# Nanobody variants against a DUF7683 domain-containing protein

The target is a DUF7683 domain-containing protein from Burkholderiaceae: MSLHPVQRFISRFEKGNEFSLFEIPFVINPSLDELQDICGFERDDLMYEEVELDDEKLKKLRKFVASDFDADGYVYYLSCVDATD

The starting nanobody, numbered sequentially along its chain: QVQLVESGGGLVQAGGSLRLSCAASGSTSRIRVMGWYRQAPGKQRELVAAIGVIGSRYYADSVKGRFTISRGNAKNTVYLQMNSLSVEDTAVYYCAAAFAGETLDPSNPDDWDYWGQGTQVTVSS

The two are predicted to dock like this:
Amino acid sequence: MSLHPVQRFISRFEKGNEFSLFEIPFVINPSLDELQDICGFERDDLMYEEVELDDEKLKKLRKFVASDFDADGYVYYLSCVDATD
Amino acid sequence: QVQLVESGGGLVQAGGSLRLSCAASGSTSRIRVMGWYRQAPGKQRELVAAIGVIGSRYYADSVKGRFTISRGNAKNTVYLQMNSLSVEDTAVYYCAAAFAGETLDPSNPDDWDYWGQGTQVTVSS
């Protein structure tokens, strides 16, 4: 399980609706090392759990996605799912 | 193509407990939300509980505090622990799964992409 390929993306939710999921793909894929640095995790954390993205993390992630973030209207998470289908 | 298969239904006395399981198979990597609906005879199908990709959980008012939804480690399995059952909980319980959707409303049956065939839960007094 932990050695299987994963897919990472940014999950966007409207504030007040935790099921209004929109997936924002990375157009430039960050490395795990980069994600650990941006989100404040150690090298031995494989970042499989959801990470809530505050404004500072969103600013650092902007270069990997095609569009700007809107933290006034939305909540964002870094998501990790199994890609071995 | 995703198949959802429920298990764990049956006959139970009021005050008892059951645990429902739902396993998703097929092309499951895009499933983001899973949940449970139920339908009693002569009634409309209603949302019981839902669980999202970030672990967010929803419960109908009628089951809050008695039912618990959880998701397996592989995120292809969902469970519904049903405690303190009463005759009003008698229904066919359906597992449901959905892809991501900006306007997804778990209480709207049309917003779910896949449905199981259902498992009967019967609570006797």

All structures and binding outcomes here are computed predictions, not assay results.

Mutant 1. Given Ser27 to His and Arg32 to Trp in CDR1, the binder is expected to fall far short of the running best, here the starting design. Ser27 only grazes target Asp85, but Arg32 lies against target Phe9 and Leu21 and forms a salt bridge with Glu23. The mutant has no reliable pose. Losing that charge pair is a plausible cause, though neither swap is tested alone.

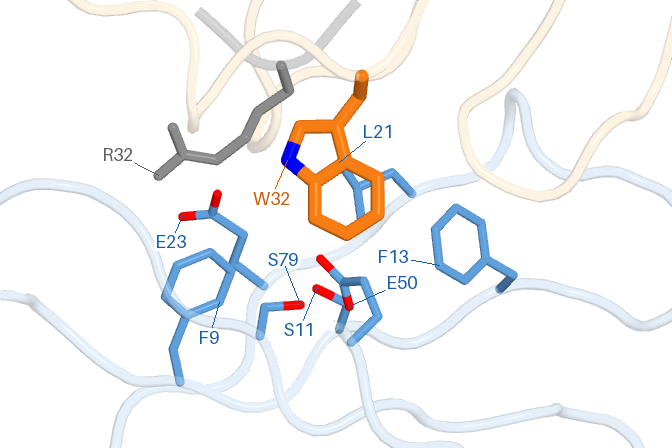
Arg32 to Trp near target Phe9, Leu21 and Glu23, with the old side chain gray, the new one orange and target residues blue. Dashes in these pictures mark polar contacts in a single prediction; the text follows the consensus of the predictions, so the two can differ.

Mutant 2. The variant with Arg30 to Gly and Ser56 to Arg looks, in prediction, like a worse binder than the running best. Arg30 in CDR1 brushes target Asp85, and Ser56 in CDR2 rests against target Glu18. An arginine might seem suited to that acidic neighbor, but no dependable pose emerges to explain the result.

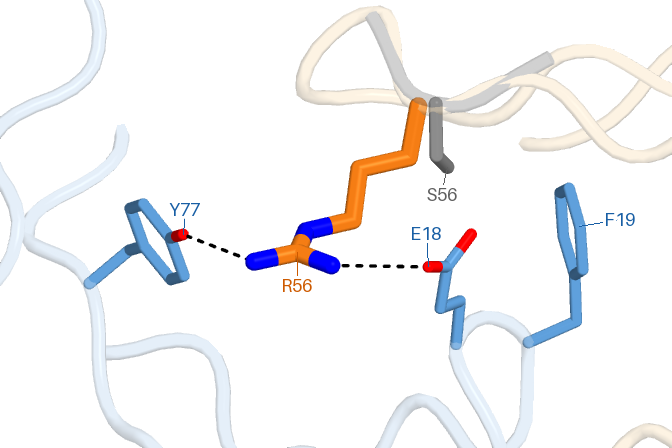
Ser56 to Arg beside target Glu18, Phe19 and Tyr77.

Mutant 3. The short version for Tyr58 to Glu with Gly101 to Lys: better predicted binding. Binder position 58 in CDR2 still contacts target Phe19, and position 101 in CDR3 keeps its backbone-to-backbone hydrogen bond with target Leu21. Elsewhere, binder Val53 gains contact with target Phe13 and Glu50, and binder Ile54 with target Glu18, while binder Arg32 leaves Leu21. A closer CDR2 fit may explain the gain, which cannot be assigned to either swap. Both carry forward.

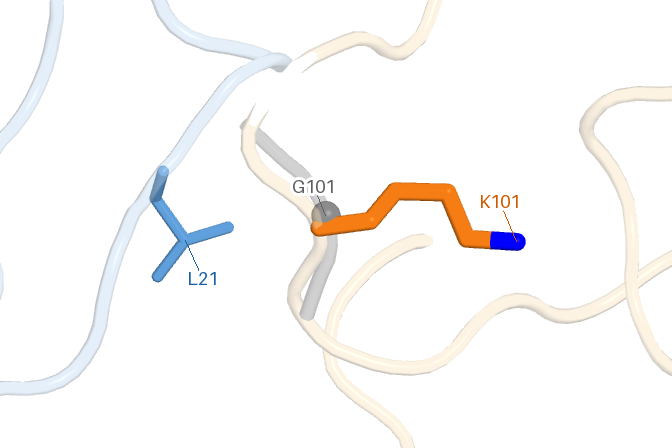
Gly101 to Lys beside target Leu21.

Mutant 4. Ala100 to Arg and Lys101 to Met in CDR3: predicted to bind far more poorly than the running best. Ala100 fits against target Leu21 and Glu23, whereas arginine hardly reaches Leu21. Met101 touches Glu23 but lacks the backbone bond to Leu21, and CDR1 and CDR2 contacts shift too. Together, the swaps seem to unseat CDR3 from this target strand.

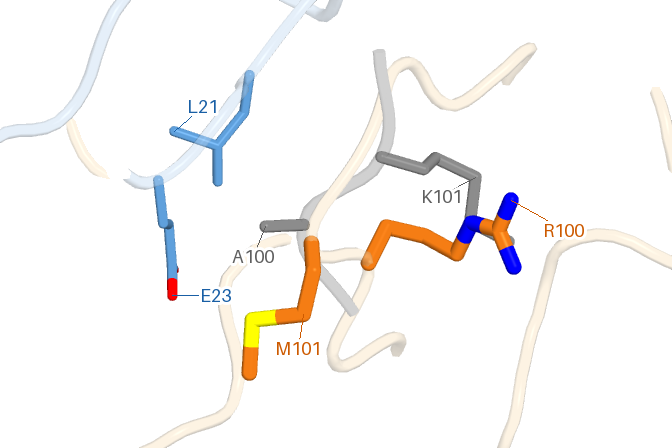
Ala100 to Arg and Lys101 to Met beside target Leu21 and Glu23.

Mutant 5. Ser27 to Asn with Val53 to Asn: a large computed regression from the running best. Val53 sits against target Phe13 and Glu50, while asparagine only skims Glu50. Binder position 27 loosens from target Asp85, and its neighbors trade their hydrogen bonds to Asp85 for ones to target Gln7 and Asp82. A polar amide probably suits the Phe13 ring less than valine does, but the CDR1 rearrangement may also matter.

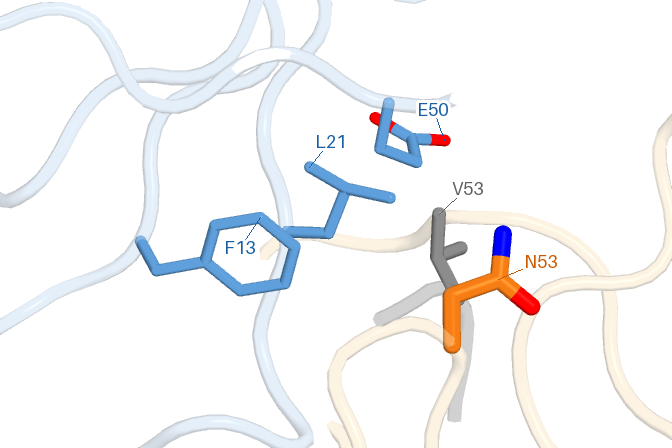
Val53 to Asn near target Phe13, Leu21 and Glu50.

Mutant 6. Glu58 to Asp in the binder leaves predicted binding about as it is. Both acidic side chains contact target Phe19, so the difference in length appears unimportant. The running best keeps Glu58.

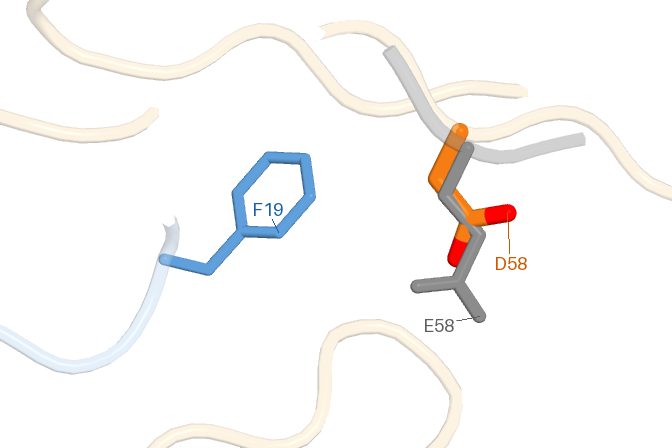
Glu58 to Asp beside target Phe19.

Mutant 7. Given Glu102 to Ile and Pro106 to Trp in CDR3, the variant is expected to bind far less well than the running best. Glu102 forms a salt bridge with target Arg12, bonds to the Leu21 backbone and lies against Phe22. Pro106 meets target Phe19. The mutant cannot be placed with confidence, and lost charge, added bulk or both could be responsible.

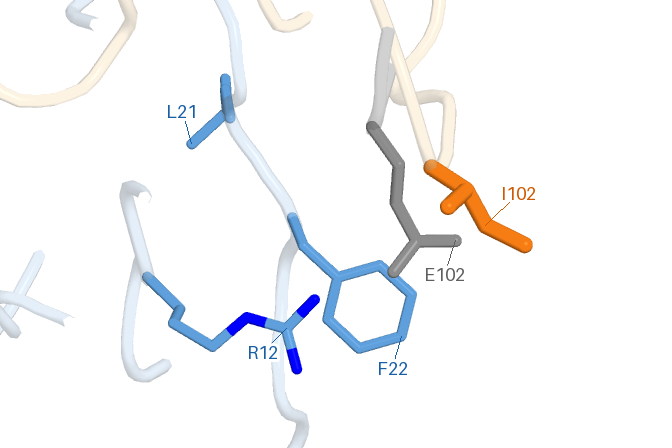
Glu102 to Ile near target Arg12, Leu21 and Phe22.

Mutant 8. The Thr103 to Gly variant looks, as modelled, like a better binder than the running best. In CDR3, threonine scarcely meets target Ser20, whereas glycine hydrogen-bonds to it through the backbone, replacing a bond from binder Leu104. Binder Arg32 regains target Leu21, and binder Ser56 reaches target Phe19. Glycine's backbone freedom may let the loop settle more closely along the strand. The swap carries forward.

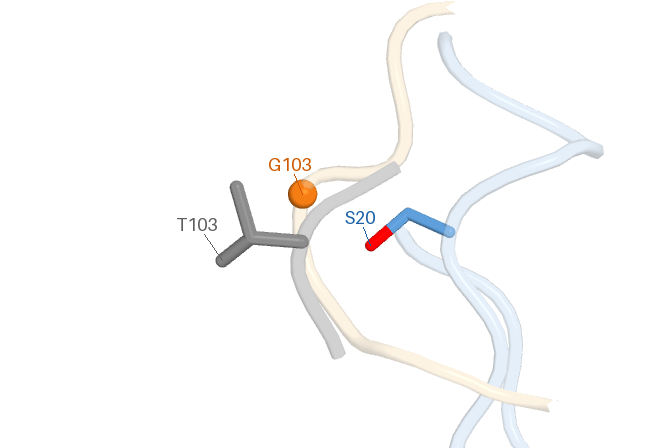
Thr103 to Gly beside target Ser20.

Mutant 9. The short version for Arg32 to Trp with Lys101 to Met: much worse predicted binding. In the running best, Arg32 pairs with target Glu23 and Lys101 bonds to the backbone of target Leu21. The mutant has no trustworthy pose. Tryptophan cannot form the salt bridge, but each swap also appears in an earlier poor mutant, so neither can be singled out.

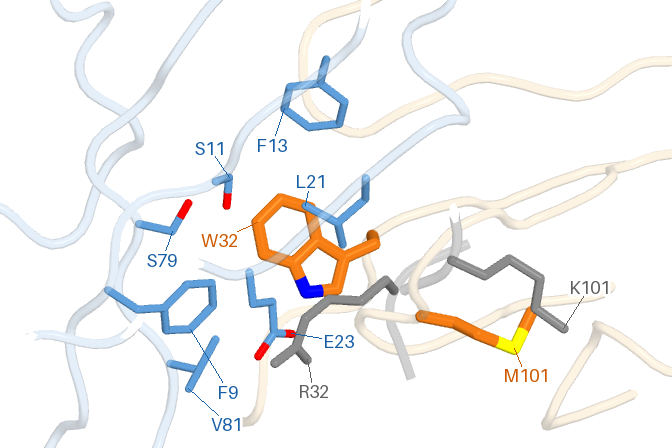
Arg32 to Trp and Lys101 to Met near target Phe9, Leu21 and Glu23.

Mutant 10. Ser29 to Arg in CDR1 and Leu104 to Val in CDR3: predicted to be a poorer binder than the running best. Ser29 rests on target Thr84, while arginine hydrogen-bonds to target Gln7, contacts Val81 and forms a salt bridge with Asp85. Val104 preserves leucine's backbone bond to target Asn17 and its contact with Phe19. These contacts do not explain the decline.

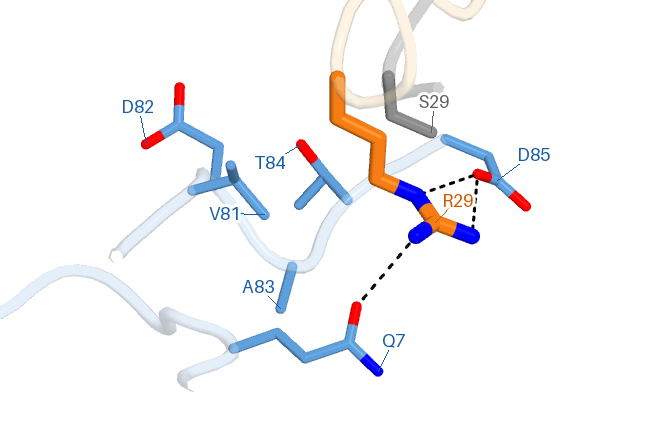
Ser29 to Arg near target Gln7, Val81, Thr84 and Asp85.

Mutant 11. Ile54 to Phe in CDR2: a computed step back from the running best. Isoleucine nestles among target Phe13, Glu18, Glu50 and Tyr77. Phenylalanine keeps these and adds Ser11 and Leu21, and the neighboring binder backbone gains bonds to Glu18. However, binder Val53 loses target Phe13, and binder Leu104 loses its bond to target Asn17. The larger ring may add contacts at the expense of the surrounding fit.

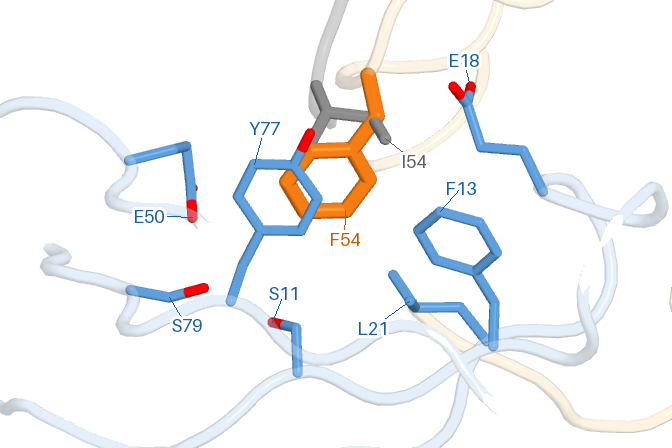
Ile54 to Phe among target Ser11, Phe13, Glu18, Leu21, Glu50 and Tyr77.

Mutant 12. Arg57 to Lys in CDR2 leaves modelled binding essentially unchanged. Either side chain makes only glancing contact with target Phe19, consistent with a peripheral position that tolerates a conservative swap. Arg57 stays.

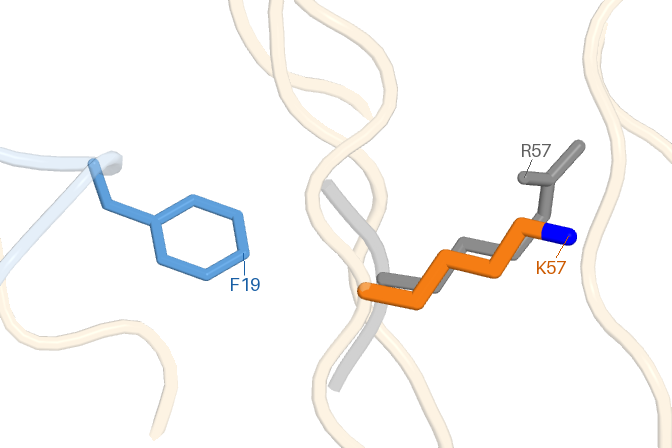
Arg57 to Lys near target Phe19.

Mutant 13. Given Gly52 to Ala in CDR2, the variant is expected to fall short of the running best. Glycine hardly touches target Phe19. Alanine presses against it, but binder Ser56 loses its own contact with the ring. Even one added methyl group may disturb the fit here.

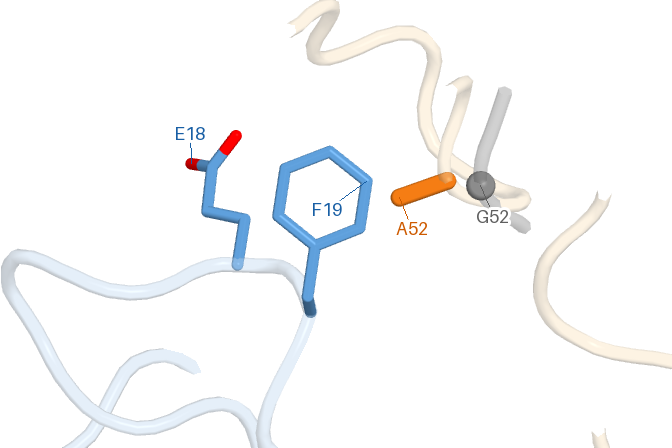
Gly52 to Ala beside target Glu18 and Phe19.

Mutant 14. The variant with Arg32 to Lys and Gly103 to Asp looks, in prediction, like a far worse binder than the running best. Lysine keeps contact with target Leu21 but, despite its positive charge, loses the salt bridge to Glu23. Aspartate keeps the backbone bond to target Ser20 but brings a negative charge close to target Glu14. Lost attraction and new repulsion may both contribute.

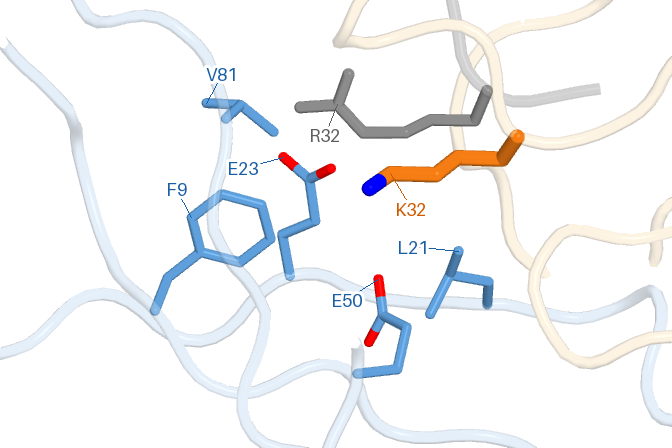
Arg32 to Lys near target Phe9, Leu21 and Glu23.

Mutant 15. The short version for Glu102 to Pro: much weaker predicted binding than the running best. Contact with target Phe22 survives, but the salt bridge to target Arg12 disappears. This single swap suggests that the charge pair matters, although proline's rigid backbone may also strain CDR3.

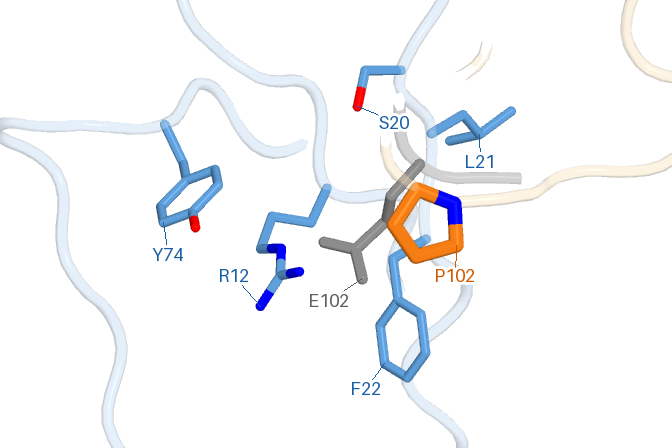
Glu102 to Pro near target Arg12, Leu21 and Phe22.

Mutant 16. Ala50 to Ser in CDR2 and Pro106 to Ser in CDR3: predicted to be a far poorer binder than the running best. Both original residues offer nonpolar surfaces to target Phe19, and the mutant has no reliable pose. Polar hydroxyls probably make a poorer setting for that ring, and losing proline may also loosen the loop.

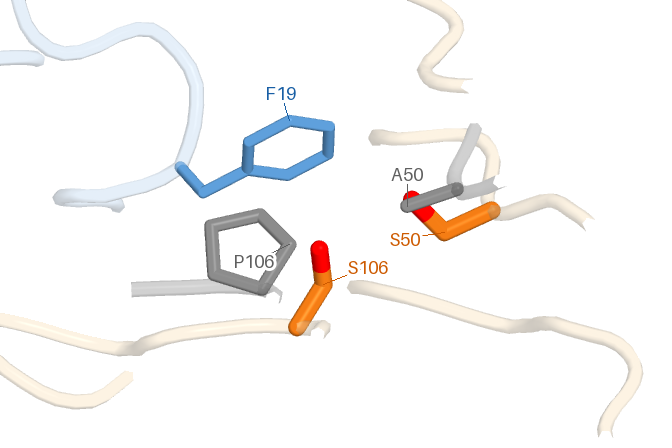
Ala50 to Ser and Pro106 to Ser around target Phe19.

Mutant 17. Ala50 to Tyr with Ala100 to Asn: a large modelled regression from the running best. Ala50 lies against target Phe19, and Ala100 against target Leu21 and Glu23. The mutant cannot be confidently positioned. Crowding at either site is plausible, since both replacements are larger than alanine.

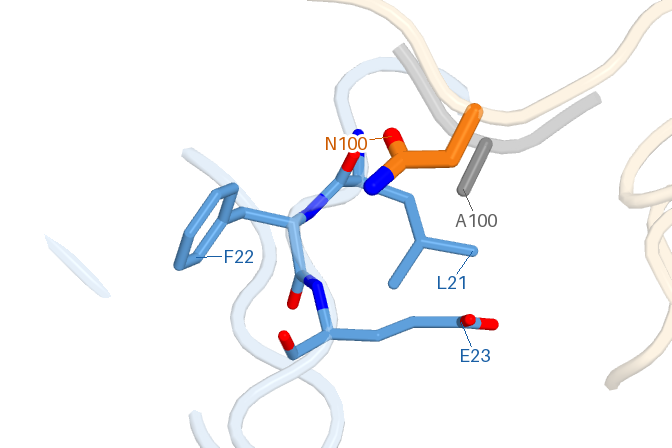
Ala100 to Asn, laid onto the earlier design's pose, near target Leu21, Phe22 and Glu23.

The best design overall is mutant 8, which carries Tyr58 to Glu, Gly101 to Lys and Thr103 to Gly. It is predicted to bind far better than the start, with moderate confidence in its modelled interface.

Its sequence: QVQLVESGGGLVQAGGSLRLSCAASGSTSRIRVMGWYRQAPGKQRELVAAIGVIGSREYADSVKGRFTISRGNAKNTVYLQMNSLSVEDTAVYYCAAAFAKEGLDPSNPDDWDYWGQGTQVTVSS

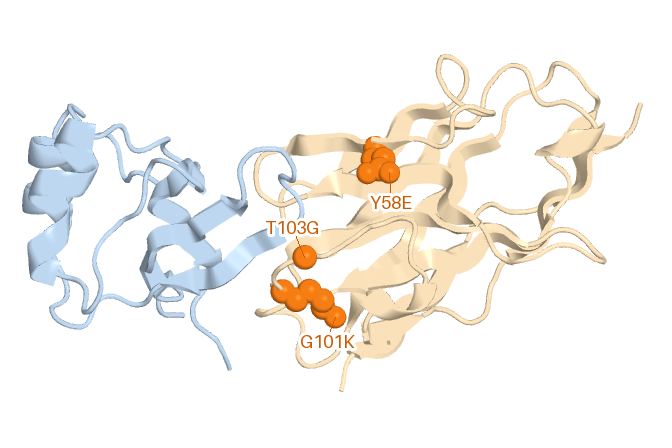
The whole final complex, with the target pale blue, the binder pale orange and side chains that differ from the start as orange spheres.

The predictions favor a binder that surrounds target Phe19 and follows the strand from Ser20 to Glu23. Binder Val33, Ala50, Leu104 and Pro106 give Phe19 nonpolar surroundings, with glycine preferred at 52 and either Glu or Asp accepted at 58. Aliphatic Val53 and Ile54 cover the patch around target Phe13. Along the strand, the favored CDR3 has a small Ala100, with Lys101 and Gly103 bonding through their backbones. Salt bridges join binder Arg32 to target Glu23 and binder Glu102 to target Arg12.

The predictions disfavor added bulk at binder positions 52 and 54, and proline at 102. Paired swaps argue, less directly, against replacing Arg32 or Pro106, putting larger or polar residues at 50, 53 or 100, and placing an acid at 103 near target Glu14. They favor preserving the close fit and charge pairs over simply adding contacts.